The target is a thioredoxin family protein from Erysipelothrix sp.

Target sequence: MKTLLFPTGKHLVEVPCNTCDATYSLSEVAHRVAQKFENIEYHLLPMDEQLPEIAKAWDVTQVPALVLIDEGEIVGKVHGYQPDEILELYIQAKMKEEIY

Starting nanobody, numbered sequentially along the chain: DVQLVESGGGLVQPGGSLRLSCAASGRTSSILATGWFRQAPGKEREFVVAIDRSGYTKDAVSLEGRFTISRDNAKNTVYLQINSLRPEDTAVYYCASLGGDPDDDSDDDGYSLYWGQGTLVTVSS

Predicted starting complex, target first:
Amino acid sequence: MKTLLFPTGKHLVEVPCNTCDATYSLSEVAHRVAQKFENIEYHLLPMDEQLPEIAKAWDVTQVPALVLIDEGEIVGKVHGYQPDEILELYIQAKMKEEIY
Amino acid sequence: DVQLVESGGGLVQPGGSLRLSCAASGRTSSILATGWFRQAPGKEREFVVAIDRSGYTKDAVSLEGRFTISRDNAKNTVYLQINSLRPEDTAVYYCASLGGDPDDDSDDDGYSLYWGQGTLVTVSS
């Protein structure tokens, strides 16, 4: 699936959950894990009127979610809390990257 | 979706060994990785070891190689071998698998982490 919001580079984009206690732990894990890779950037989508349309366009059916985008291509999605080590394995598999 | 059941916990003496099992059912062909975690009384849950679909393993640095993960794909079961058990290994042990979402029949990459209920390992004389 292609997206125009992140057309180049590698991104971890969080689609937040405004009513979930687990939102903080996913954001902290995703930010921390992204720093272990030299060329991956983490982003948290703002909680605004466009968020539901973005989530629908990306087929995000459960939140919080982390969407993996590589050169404008959505290459993976995970939902809910992810331990650092599991998310690292997922990113390495989906984005062909290694921890630096 | 994926359902996980841990087994093999119990009371063991220091220096002993124990093998834990994590049996998966449901959409098991969607599982990309399975890991073991543990939570000792009064502590946060911590990572122990994980194995991915390709057989690559990742271990927690602090555990000195005493924990070995393996997988039997025919049985949809992941094992944790714990050797040279110490009192500090006393914890509830959990397996968790990253599996595909049940509402996604396409090659869509939606994944969630599924947890078992845990199995208690107690190390004492």

All structures and binding outcomes described here are computed, and none comes from an experiment.

## Candidate 1: Asp108Pro + Gly110Met

According to the structural model, Asp108Pro + Gly110Met greatly increases binding to the target. In the binder's CDR3, Gly110 only grazes target Lys77 and His79, whereas methionine packs against both and reaches target Val60 and Gln62. Asp108 forms a salt bridge with target Lys77 but lies near the like charge of target Asp59, and proline gives up both interactions. Binder Asp101 also loses its hydrogen bond to target His79, and binder Tyr111 its packing on target Val78.

The added nonpolar contact and the relief of repulsion plausibly outweigh these losses, though the two contributions cannot be separated. This candidate becomes the baseline.

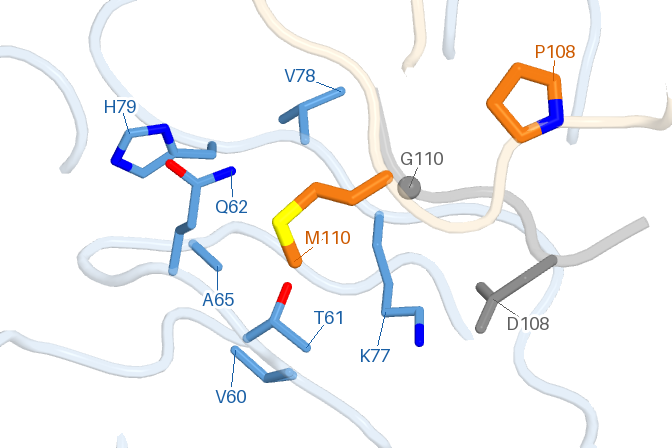
Asp108Pro + Gly110Met near target Val60, Gln62, Lys77 and His79, with old side chains in gray, new ones in orange and target residues in blue. Each close-up shows one of several predicted models, with close polar atoms joined by dashes; some don't hold up in repeat predictions, and the text doesn't count them.

## Candidate 2: Met110Glu + Tyr111Leu

Under the Met110Glu + Tyr111Leu variant, interaction with the target is predicted to be strongly disfavoured. No reliable arrangement of the complex emerges. In the baseline, binder Tyr111 pairs its backbone with the target strand at Lys77 and His79 and rests against target Tyr90. Leucine removes that aromatic ring, while glutamate puts a charge where methionine packs. Either could be responsible, and neither is kept.

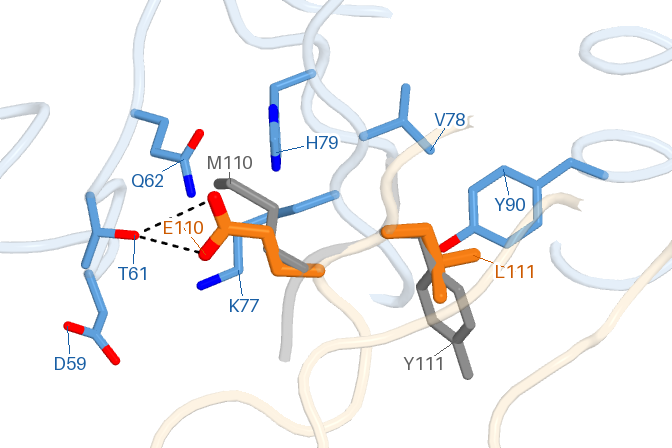
Met110Glu + Tyr111Leu with target Gln62, Lys77, His79 and Tyr90.

## Candidate 3: Ala50Tyr + Lys58Tyr

Carrying Ala50Tyr + Lys58Tyr, the binder is expected to attach much less firmly than the baseline. Both CDR2 positions face a target helix: Ala50 lightly touches its Ile86 and Leu89, while Lys58 lies against its Glu85, Glu88 and Leu89 and forms a salt bridge with Glu88. The variant cannot be placed with confidence. Crowding at position 50 and loss of the charge pair are both plausible causes, and the baseline stands.

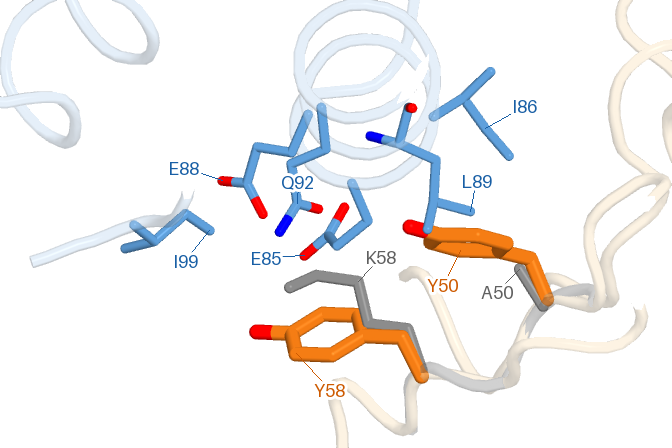
Ala50Tyr + Lys58Tyr laid onto the baseline's pose, beside target Glu85, Ile86, Glu88 and Leu89.

## Candidate 4: Tyr56Trp

The modeled complex suggests that Tyr56Trp, versus the baseline, loosens binding to the target. Tyrosine at this CDR2 position packs against target Leu89, but tryptophan only brushes it. A larger ring offers more surface only if it can lie against its partner, which this one apparently cannot. Tyr56 stays.

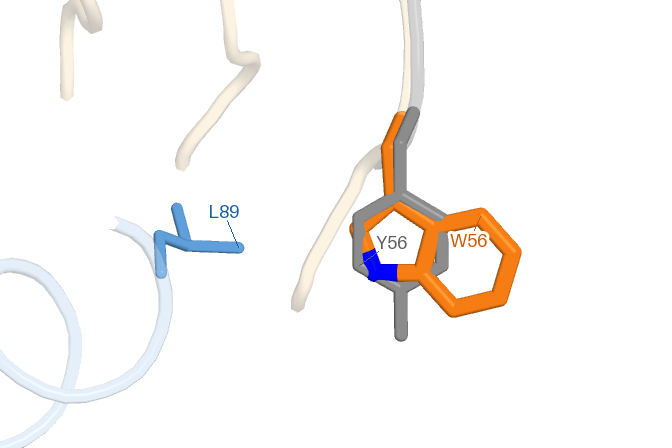
Tyr56Trp beside target Leu89.

## Candidate 5: Gly35Ser

According to the structural model, Gly35Ser decreases binding to the target. Both residues make only marginal contact with target Ile86 from CDR1, and binder Lys58 loses its packing on target Glu88. These contacts do not clearly explain the result, although a hydroxyl may be poorly accommodated beside the nonpolar isoleucine. Gly35 is retained.

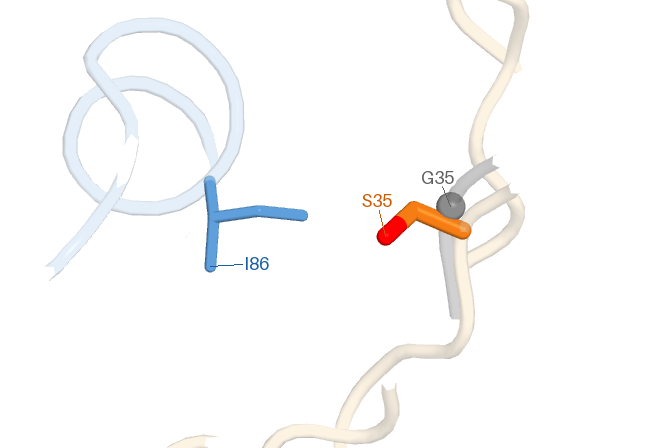
Gly35Ser beside target Ile86.

## Candidate 6: Leu98Tyr + Tyr111Ser

Under the Leu98Tyr + Tyr111Ser variant, the predicted interaction is strongly disfavoured. In CDR3, Tyr98 keeps the leucine's contacts with target Ile86 and Tyr90, adds Val78 and Gln82, and hydrogen-bonds to Gln82. Ser111 preserves the backbone pairing but no longer packs on target Tyr90. Binder Ala33, Ser112 and Trp115 gain contacts with target Leu89, His79 and Tyr81, respectively, while binder Lys58 stops packing on target Glu88.

More contacts need not mean a better fit. The lost ring at 111 or the bulky polar group at 98 may cost more than the additions return. Neither substitution is kept.

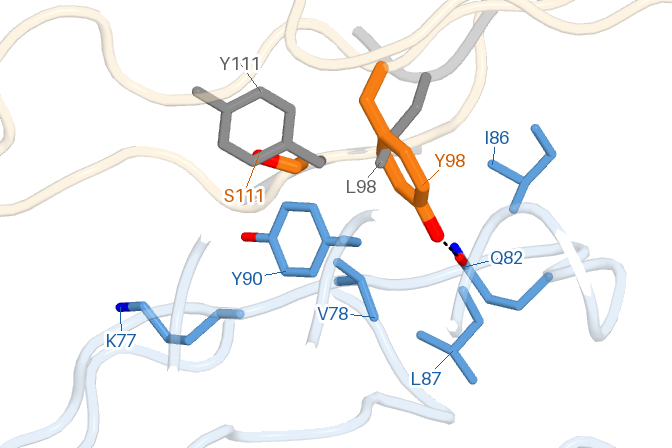
Leu98Tyr + Tyr111Ser with target Lys77, Val78, Gln82, Ile86 and Tyr90.

## Candidate 7: Lys58Leu + Met110Pro

Carrying Lys58Leu + Met110Pro, the binder is predicted to attach far less firmly. Its position on the target becomes uncertain. Leucine cannot replace the lysine's salt bridge to target Glu88. Proline lacks the methionine's reach and constrains the backbone next to the segment that pairs with the target strand. The blame cannot be apportioned, and the baseline is unchanged.

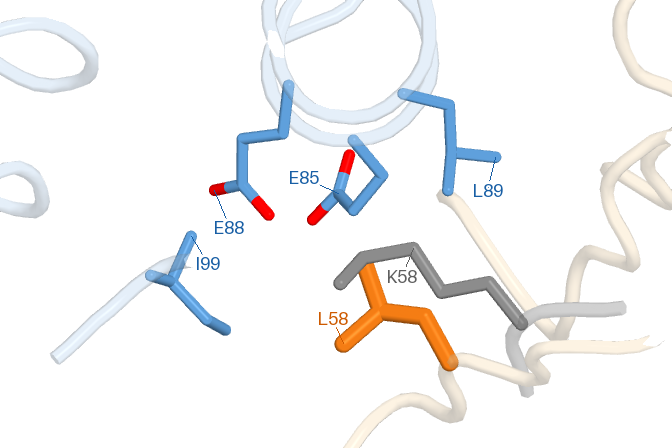
Lys58Leu beside target Glu85, Glu88 and Leu89.

## Candidate 8: Ala33Pro + Gly35Leu

The modeled complex suggests that Ala33Pro + Gly35Leu loosens binding greatly relative to the baseline. Before the change, binder Ala33 has no consistent target contact and Gly35 just reaches target Ile86. Afterwards, no dependable binding geometry is found. Proline could distort CDR1, or leucine could demand space that glycine leaves free. Both are discarded.

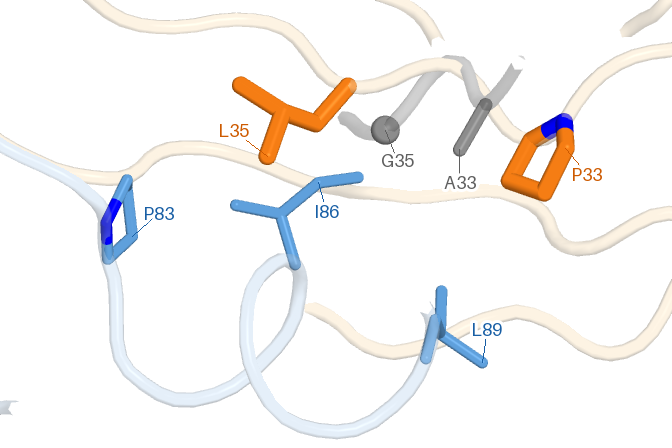
Ala33Pro + Gly35Leu near target Pro83, Ile86 and Leu89.

## Candidate 9: Leu98Tyr

According to the structural model, Leu98Tyr alone sharply decreases binding. With Tyr111 still present, the complex has no well-defined arrangement, so the tyrosine at 98 is damaging even without its partner from candidate 6. The nonpolar surface of target Ile86 and Tyr90 seems to suit leucine better than a longer, hydroxyl-bearing ring. Leu98 stays.

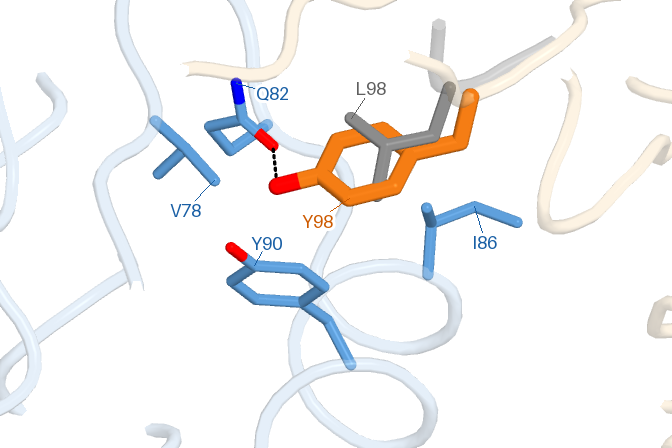
Leu98Tyr with target Val78, Gln82, Ile86 and Tyr90.

## Candidate 10: Leu113His

Under the Leu113His variant, interaction with the target is expected to be heavily disfavoured. Leucine at this CDR3 position packs on target Pro83, in the loop leading into the helix, whereas the histidine variant gives no trustworthy placement. A polar ring is probably a poor partner for the proline's hydrocarbon surface here. The substitution is dropped.

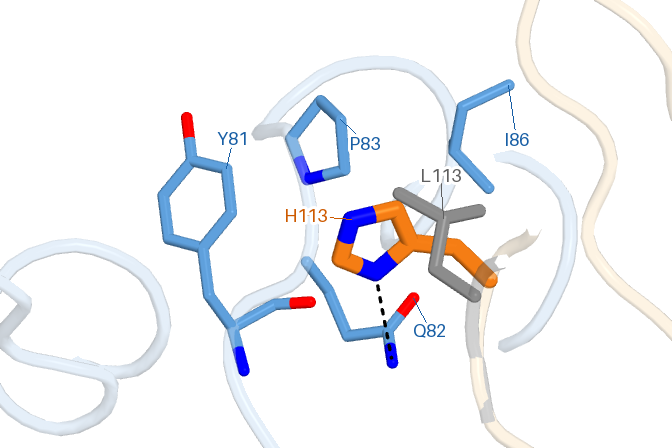
Leu113His near target Gln82, Pro83 and Ile86.

## Candidate 11: Gly35Tyr + Ala50Leu

Carrying Gly35Tyr + Ala50Leu, the binder is predicted to attach much less firmly. Two small residues bordering target Ile86 both become large, and the complex can no longer be modeled reliably. They may have been leaving room for the target helix, although this pair does not show which enlargement matters more. The baseline holds.

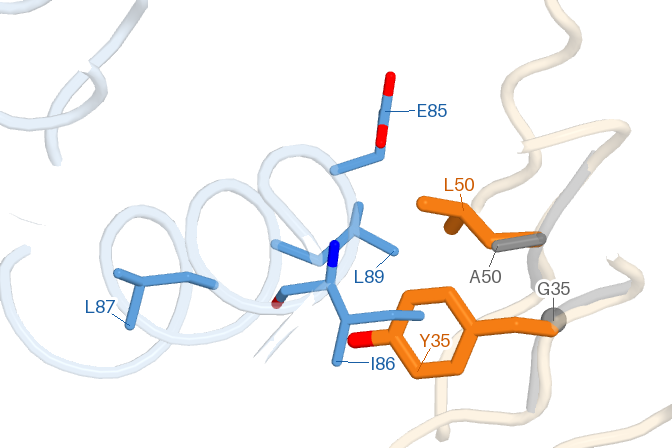
Gly35Tyr + Ala50Leu laid onto the baseline's pose, near target Glu85, Ile86 and Leu89.

## Candidate 12: Ala33Trp

The modeled complex suggests that Ala33Trp, versus the baseline, greatly loosens binding. Unlike alanine, tryptophan packs on target Pro83 and Ile86, and binder Arg45 gains a contact with target Tyr24. However, binder Leu98 loses its contact with target Ile86, and binder Lys58 loses both its packing and its salt bridge with target Glu88. The large ring appears to make room for itself at the expense of established interactions, and it is not kept.

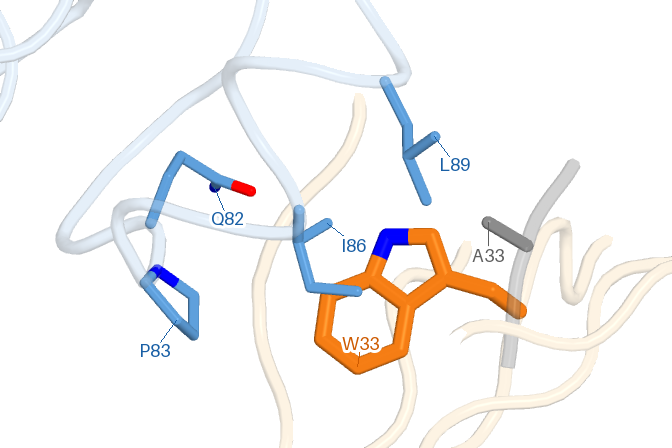
Ala33Trp with target Pro83, Ile86 and Leu89.

## Candidate 13: Leu113Asn

According to the structural model, Leu113Asn decreases binding to the target. Asparagine still packs on target Pro83, though binder Lys58 no longer packs on target Glu88. As with histidine, the likely drawback is a polar group against a nonpolar surface, where it gives up water with little in return. The baseline keeps leucine.

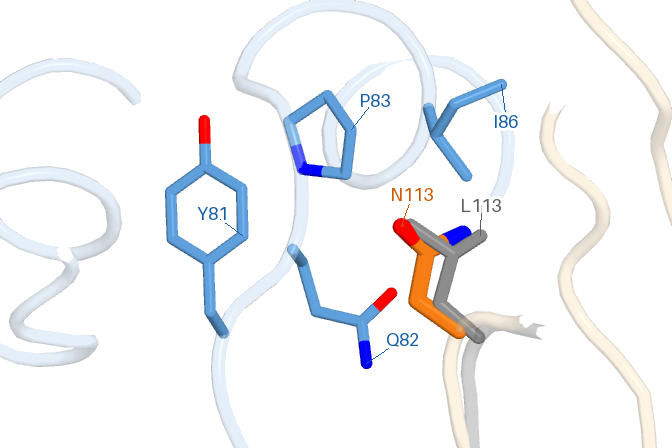
Leu113Asn near target Gln82, Pro83 and Ile86.

## Candidate 14: Leu113Ile

Under the Leu113Ile variant, interaction with the target is predicted to be favoured. Isoleucine retains the contact with target Pro83 and adds one with target Ile86. It matches leucine in size and nonpolar character but branches nearer the backbone, so the gain probably comes from shape. This candidate becomes the baseline.

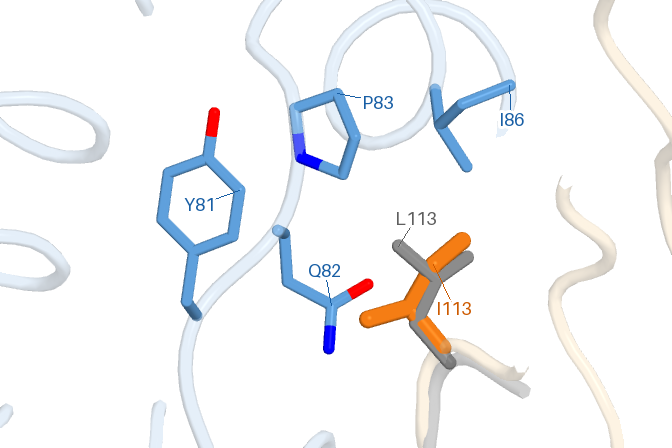
Leu113Ile near target Gln82, Pro83 and Ile86.

## Candidate 15: Ser112Gln

Carrying Ser112Gln, the binder is expected to attach about as firmly as the baseline. In this comparison, the CDR3 serine makes only slight contact with target His79 and Gln82. Glutamine also grazes target Gln62, but its extra length yields no firm interaction. Ser112 remains.

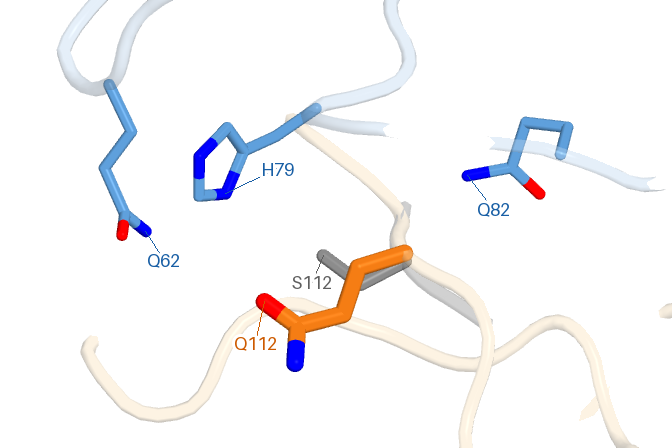
Ser112Gln with target Gln62, His79 and Gln82.

## Candidate 16: Asp101Ser

The modeled complex suggests that Asp101Ser does not appreciably change binding. In the baseline, this CDR3 aspartate hydrogen-bonds to target Gln62, whereas serine merely skims target Gln62 and His79. The bond seems to contribute little, perhaps because water can satisfy both partners equally well. Asp101 remains.

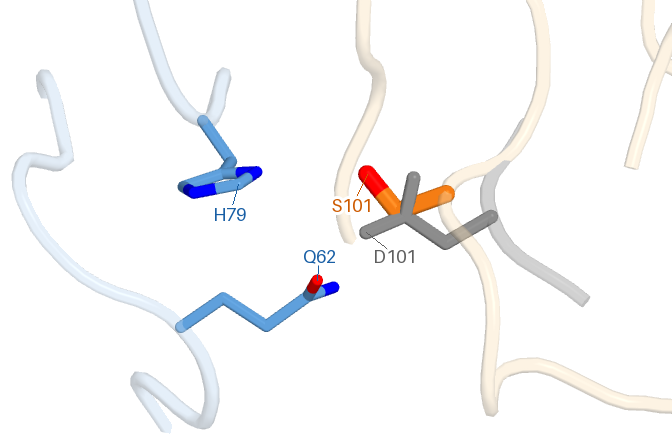
Asp101Ser with target Gln62 and His79.

## Candidate 17: Ala33Ile

According to the structural model, Ala33Ile increases binding to the target. In the current baseline, alanine hardly reaches target Leu89, while isoleucine packs against target Ile86, Leu89 and Tyr90. A medium-sized aliphatic group appears to fill the space over this nonpolar helix face without the disruption seen with tryptophan. The substitution joins the baseline.

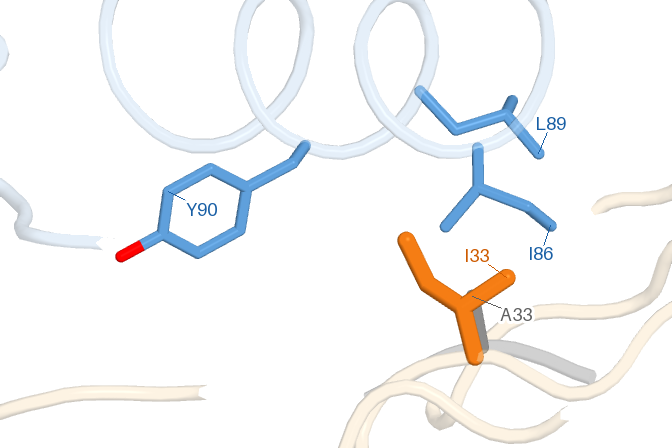
Ala33Ile with target Ile86, Leu89 and Tyr90.

## Candidate 18: Ala50Ser

Under the Ala50Ser variant, the computed interaction with the target is disfavoured. Serine keeps the alanine's faint contact with target Leu89 but not that with Ile86. Binder Met110 gains packing on target Gln62, but binder Tyr56 and Lys58 lose theirs on target Leu89 and Glu85, respectively, and binder Asp109 loses a salt bridge to target Lys77. A hydroxyl beside the nonpolar helix face may unsettle the wider interface. Ala50 stays.

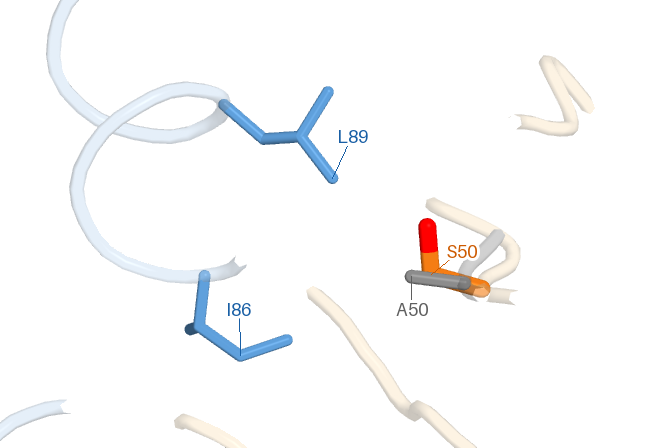
Ala50Ser beside target Ile86 and Leu89.

## Candidate 19: Asp101Ser

Carrying Asp101Ser, now alongside Ile33, the binder is predicted to attach with roughly equal firmness. The hydrogen bond to target Gln62 again gives way to glancing contacts with target Gln62 and His79, and this time binder Tyr111 gains packing on target Tyr90. The repeated result supports a minor role for that bond, and the baseline is unchanged.

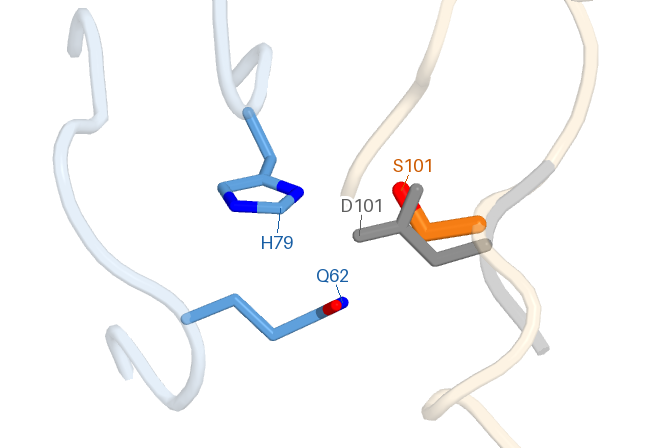
Asp101Ser beside target Gln62 and His79.

## What the target asks of a binder

The best design is candidate 17, which combines Ala33Ile, Asp108Pro, Gly110Met and Leu113Ile. Its interface is modeled with confidence, and it is predicted to bind far better than the starting nanobody.

Final sequence: DVQLVESGGGLVQPGGSLRLSCAASGRTSSILITGWFRQAPGKEREFVVAIDRSGYTKDAVSLEGRFTISRDNAKNTVYLQINSLRPEDTAVYYCASLGGDPDDDSDPDMYSIYWGQGTLVTVSS

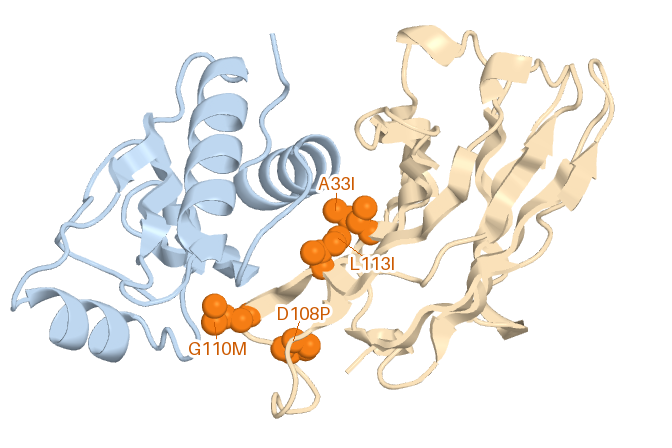
The whole final complex, with the target in pale blue, the binder in pale orange and the side chains that differ from the start as orange spheres.

The predictions favor close nonpolar packing over target Pro83 and the helix face formed by Ile86, Leu89 and Tyr90. Binder Ile33, Leu98 and Ile113 supply medium-sized aliphatic side chains there, supported by Leu32, Tyr56 and the framework residues Phe37 and Trp115. At the acidic edge of the helix, binder Phe47 packs on target Glu85 and binder Lys58 pairs with target Glu88, although the lysine is never replaced on its own.

Along the target strand, the favored design keeps the backbone hydrogen bonds from binder Tyr111 to target Lys77 and His79. It places the long, flexible Met110 against target Val60, Lys77, Val78 and His79, with Pro108 introduced in the same step. Binder Asp109 forms a salt bridge with target Lys77 despite the nearby target Asp59, and binder Ser112 hydrogen-bonds to target His79. Positions 101 and 112 tolerate the polar alternatives tried.

The predictions favor keeping Gly35 and Ala50 small and free of polar groups, and avoiding polar side chains at 113. They also weigh against tryptophan at 33 or 56 and tyrosine at 98. On this surface, added bulk appears to help only where it fills available space and leaves the neighbouring packing largely intact.